# Side-chain changes in a nanobody designed against a GNAT acetyltransferase

A loop tryptophan stands out in the site studied here, on a GNAT-family acetyltransferase from Bifidobacterium commune. It lies between helices and strands that carry both aromatic and acidic side chains. The binder is a 118-residue nanobody, numbered sequentially along its chain and not by an antibody scheme. All structures and outcomes are computed, and none has been checked by experiment.

Target: MIVLFNDLELQWALKNATDLDRRLFGDQAWGYEVMSHEVMDTSRTYIADITESEKAMNVDNERDDNQPNVQSLEMYDSQRLIMRGYAGIWIGDGKAEIMTVGVDNNYRRQGIAGRMLDWLINYARINDVGRISLEVLADNQTAQQLYHSRGFEDIGLLSNYYASQGKDCIKMVLDLKEHIMGFSAKGIRMEQQ

Starting nanobody: QVQLVESGGGLVQAGGSLRLSCAASGSVSSIDIMGWYRQAPGKERELVAAIRRLLGSTYYADSVKGRFTISRDNAKNTVYLQMNSLKPEDTAVYYCAALPLGSRFFYWGQGTQVTVSS

The binder's CDR3 reaches the region around that tryptophan, target W30, while CDR1 and CDR2 face a target helix bearing E33, V34 and H37. Each candidate is built on the running best and compared with it. Changes always refer to the binder.

## CDR3 and the CDR2 flank

Candidate 1 combines G102E, F105G and Y107F in CDR3. G102 grazes target R44, E97 and M99, and Y107 rests on target Y161. F105 lies among target F25, Q28, E135, L137, Y161, Y162 and C169. The result is a large predicted loss, with no reliable pose. Removing the F105 ring probably empties a largely hydrophobic pocket, although a new carboxylate near target E97 could also contribute.

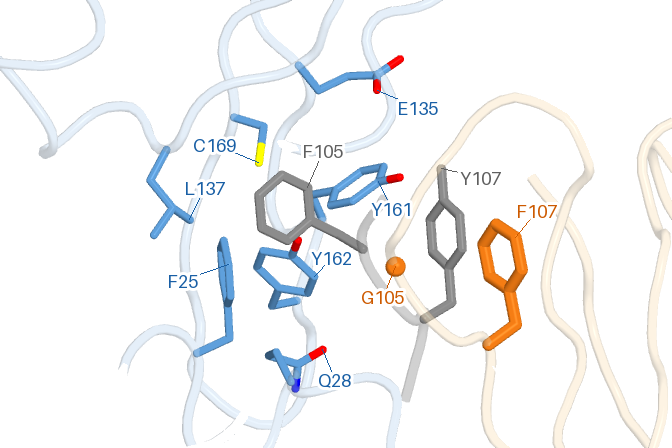
F105G and Y107F near target F25, L137, Y161 and Y162, with old side chains in gray, new ones in orange and target residues in blue. The close-ups each come from a single predicted structure, whose polar contacts are dashed; the discussion ignores those that don't recur across predictions.

Candidate 2 makes Y59A in CDR2 with R104Y and Y107F. Y59 leans on target E33, and Y107 on target Y161. R104 forms a salt bridge with target D21, packs against F25, W30 and M99, and hydrogen-bonds to W30 and the Q28 backbone. A large predicted loss follows, and the binder cannot be placed with confidence. Tyrosine cannot supply the charge that pairs with D21, a plausible cause among the three changes.

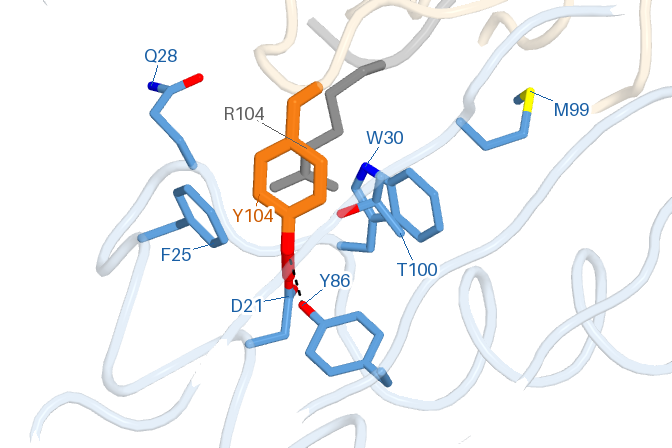
R104Y with target D21, F25, Q28 and W30.

Candidate 3 pairs R52E in CDR2 with G102A. R52 packs against and hydrogen-bonds to target H37, while G102 only skims target R44, E97 and M99. The pair brings a predicted gain and becomes the running best. E52 keeps both kinds of contact with H37, A102 packs against target W90 and E97, and the backbone of binder L101 gains a hydrogen bond to target R44. The added methyl may seat the loop better on the strands, but its effect cannot be separated from the charge reversal.

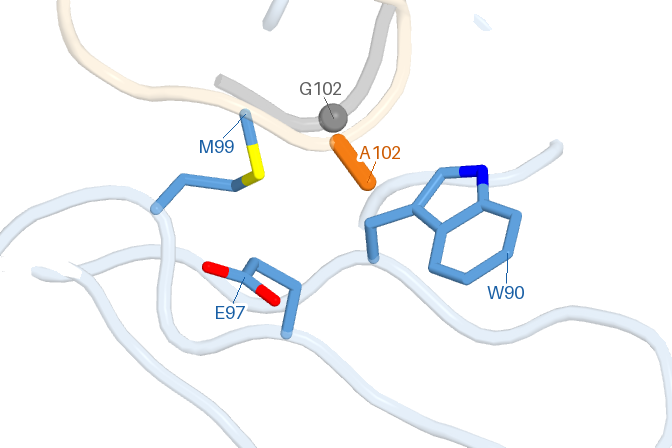
G102A with target W90, E97 and M99.

Candidate 4 introduces Y59W, S103L and Y107G. In the running best, Y59 touches target E33, S103 hydrogen-bonds to target E135, and Y107 lies against target Y162. The predicted loss is large, and the pose shifts. W59 spreads over target E33, V34 and H37, L103 meets Y161 and C169, and G107 hardly reaches the target. The binder's N-terminus gains contacts, but its hydrogen bonds from D32 and E52 to H37, and from L101 to R44, disappear along with the bond to E135. The new packing apparently does not repay the lost polar contacts.

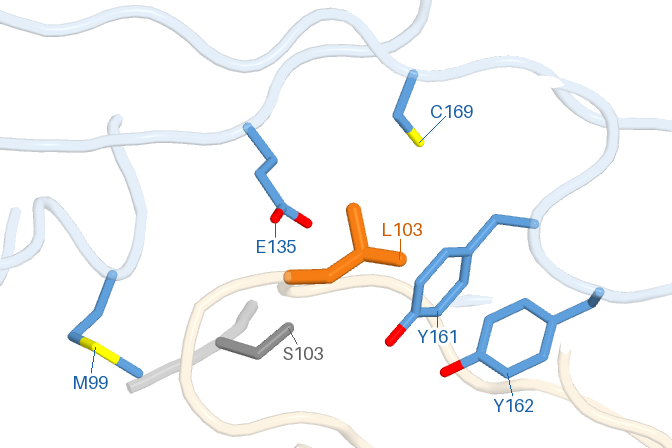
S103L with target E135, Y161 and C169.

## CDR3 against the strands

Candidate 5 makes only F105L, replacing a ring that packs against target E135, L137 and C169. It registers a predicted loss. Leucine still touches C169 and meets target Q28 and Y161, but leaves E135 and L137. Hydrophobicity alone seems insufficient here, and the broad, flat ring probably fills the space better.

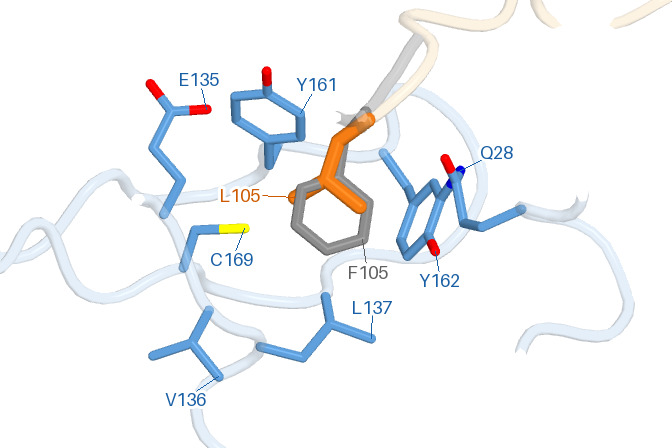
F105L with target Q28, E135, L137, Y161 and C169.

Candidate 6 is A102L, where alanine touches target W90 and E97. This change yields a predicted gain and is carried forward. L102 packs against W90 alone, binder F106 gains packing on target Q28, and binder W108 hydrogen-bonds to the target D27 backbone. Binder D32 gives up its bonds to target H37 and R44, and binder I33 leaves H37. Leucine probably suits the indole surface of W90, though the benefit may also come from the wider adjustment.

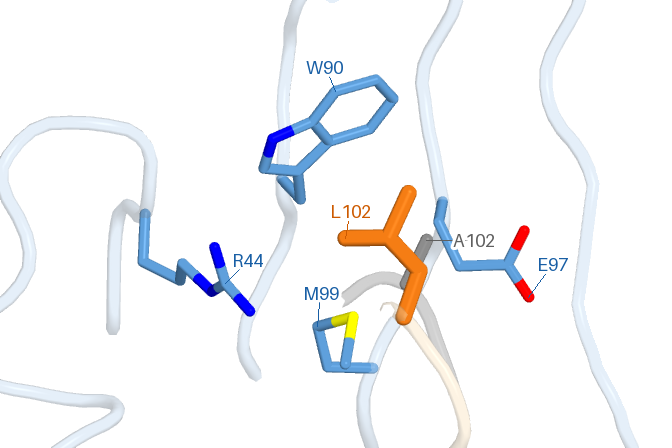
A102L with target R44, W90, E97 and M99.

## The helix face and the W30 loop

Candidate 7 combines I33W in CDR1 with S57T and Y59P in CDR2. Neither I33 nor S57 now has a steady contact, and Y59 rests on target E33. The prediction is essentially unchanged, so the running best stands. W33 covers target E33, V34 and H37, P59 keeps the E33 contact, and T57 brushes it. Binder R104 adds packing on target T100, while W108 loses its bond to target D27. These effects may offset one another.

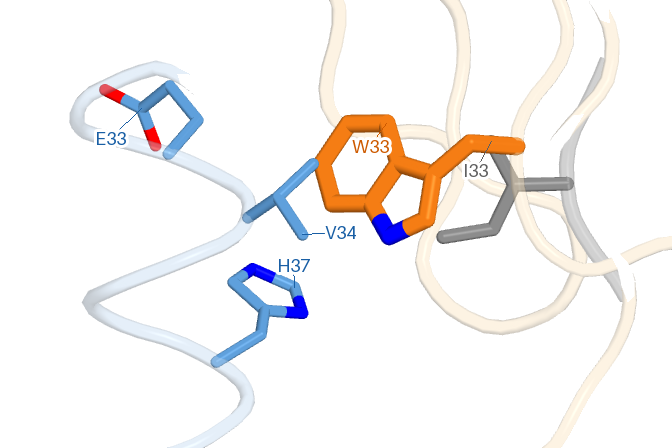
I33W with target E33, V34 and H37.

Candidate 8 makes F106D alone. F106 packs against target Q28 and W30, and its backbone hydrogen-bonds to Q28. The change produces a large predicted loss and leaves no dependable pose. Aspartate likely fails to cover W30, and it brings a charge that is costly to bury in an already acidic site.

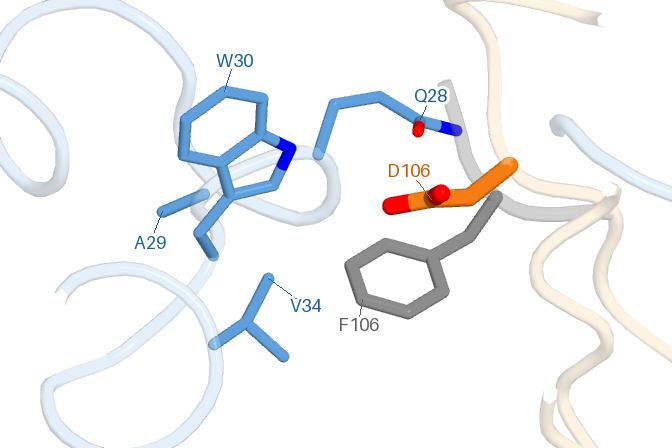
F106D laid onto the earlier design's pose, with target Q28, A29 and W30.

Candidate 9 carries Y59Q, R104Y and Y107R. Y59 touches target E33 and Y107 touches target N160, while R104 holds the salt bridge to target D21 and packs against F25 and W30. The outcome is a large predicted loss without a well-defined complex. R104Y is shared with candidate 2, which strengthens the suspicion against it. An arginine at 107 does not rescue this combination.

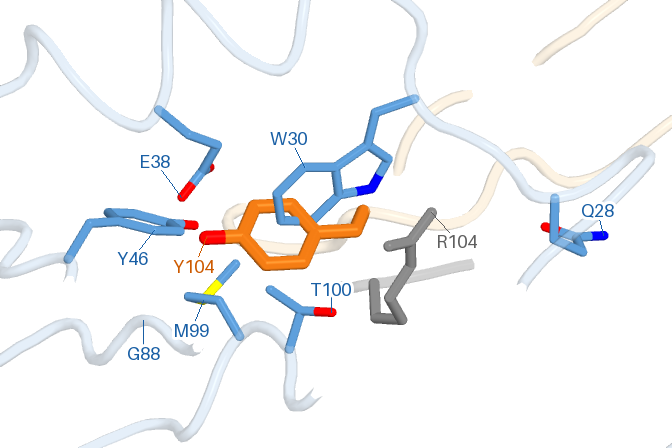
R104Y laid onto the earlier design's pose, with target Q28, W30, M99 and T100.

Candidate 10 alters CDR3 with L99P, F105S and F106L. L99 lightly touches target V34, F105 sits among target F25, Q28, E135, V136, L137 and C169, and F106 covers target Q28 and W30. Together they give a large predicted loss and no trustworthy pose. Both rings are gone, and proline may also distort the loop, so the cause is not isolated.

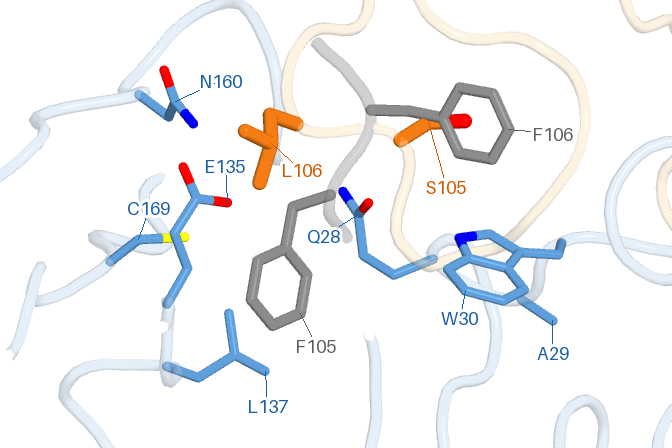
F105S and F106L laid onto the earlier design's pose, with target Q28, W30, L137 and C169.

## CDR1, CDR2 and the adjoining CDR3 contacts

Candidate 11 is E52D, at a position that now only grazes target H37. Predicted binding stays about level, and the change is not kept. D52 is just as marginal against H37, which suggests that the length of this acidic side chain matters little.

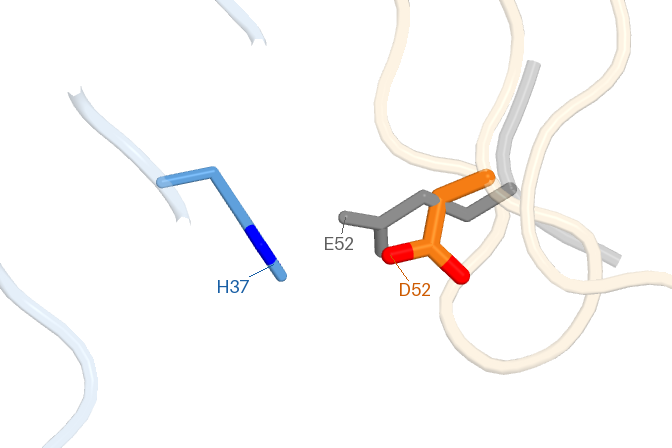
E52D with target H37.

Candidate 12 pairs Y59I with R104F. Y59 lies on target E33, and R104 engages target D21, F25, Q28 and W30. The model returns a large predicted loss and no settled pose. Phenylalanine could pack against aromatic neighbors, but it offers neither charge nor side-chain hydrogen bonds. Like both tyrosine candidates, this one also changes Y59, so the case for arginine remains an inference.

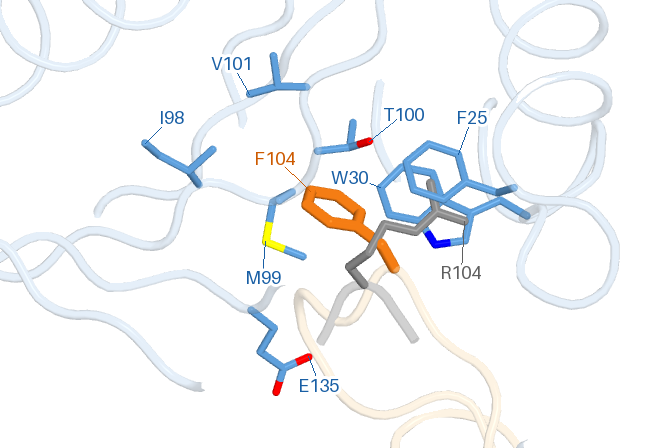
R104F laid onto the earlier design's pose, with target F25, W30, M99 and T100.

Candidate 13 makes S30F in CDR1 with L102V and F106E. S30 has no lasting contact, L102 rests on target W90, and F106 on target Q28 and W30. A large predicted loss results, with no credible pose. F106E is the likeliest cause, since an acid at that position is damaging on its own in candidate 8. The result says little about the other two changes.

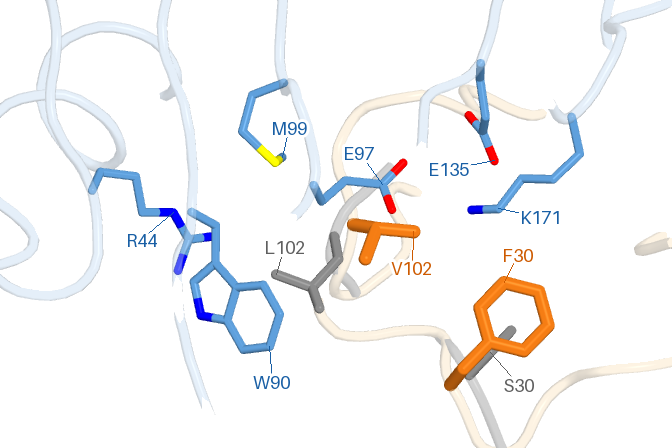
L102V and S30F laid onto the earlier design's pose, with target R44, W90, E97 and M99.

Candidate 14 combines Y59F, which removes a hydroxyl from the ring touching target E33, with F105D in the pocket lined by target F25, V136, L137 and C169. The predicted loss is large, and the binder's position is uncertain. Y59F is conservative, whereas F105D would put a carboxylate among nonpolar groups and beside target E135. It is the more probable cause.

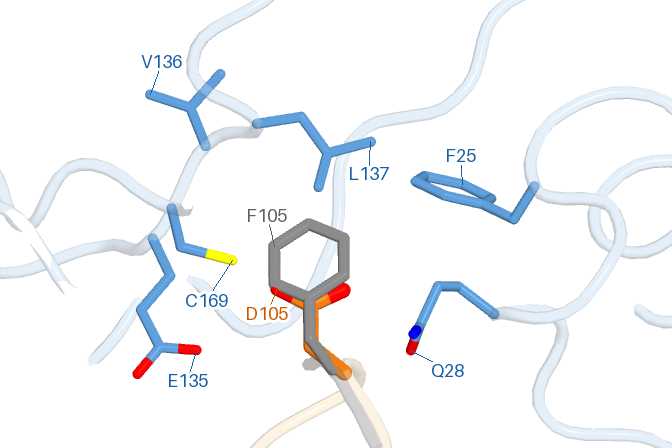
F105D laid onto the earlier design's pose, with target F25, E135, L137 and C169.

Candidate 15 joins V28I and I33W in CDR1 with Y59P. V28 and I33 lack steady contacts, and Y59 packs against target E33. The combination delivers a predicted gain and becomes the running best. W33 lies across target E33, V34 and H37, and P59 retains E33. Binder E52 now packs against H37 and R104 against target T100, although binder D32 comes close to the like charge of target E38. Tryptophan plausibly helps by covering the helix, but candidate 7 has the same W33 and P59 without a gain. The two differ only at positions 28 and 57, and since I28 makes no steady contact, the contacts do not readily explain the difference.

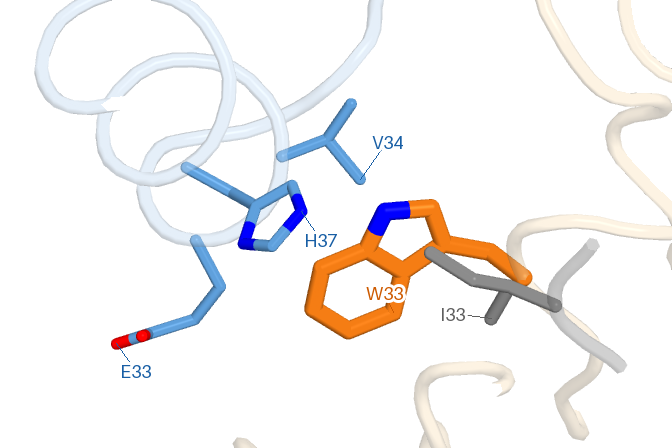
I33W with target E33, V34 and H37.

## The whole interface

Candidate 15 is the best design overall, with a confidently modelled interface and a large predicted gain over the start. It carries V28I, I33W, R52E, Y59P and G102L, the last reached through alanine.

Final nanobody: QVQLVESGGGLVQAGGSLRLSCAASGSISSIDWMGWYRQAPGKERELVAAIERLLGSTPYADSVKGRFTISRDNAKNTVYLQMNSLKPEDTAVYYCAALPLLSRFFYWGQGTQVTVSS

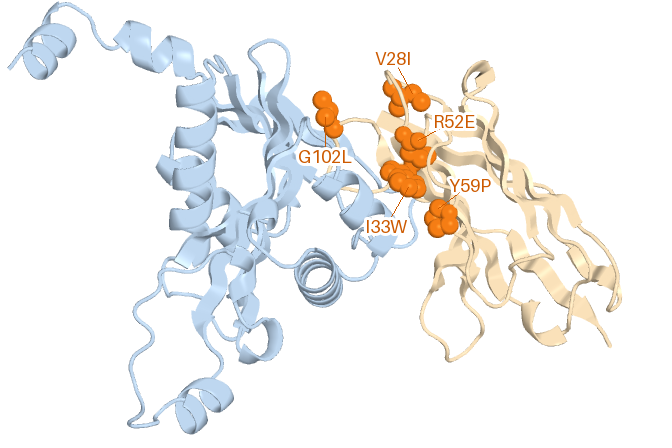
The final complex, with the target in pale blue, the binder in pale orange and side chains that differ from the start as orange spheres.

The predictions favor a binder anchored by CDR3 positions 104 to 106. Position 104 appears to need arginine, which pairs with target D21 while lying against F25 and W30. Position 105 favors phenylalanine in the pocket around target L137 and C169, where even leucine gives a predicted loss. Position 106 is best served, among the residues tried, by phenylalanine against target Q28 and W30. Beside these anchors, leucine at 102 is preferred to alanine against target W90, and serine at 103 keeps a hydrogen bond to target E135.

The helix face is more permissive. It accommodates tryptophan at binder position 33, proline at 59 and either acid at 52, though none has a demonstrated benefit alone. The predictions argue against acids at 105 or 106, smaller side chains at 105, and neutral aromatics in place of R104.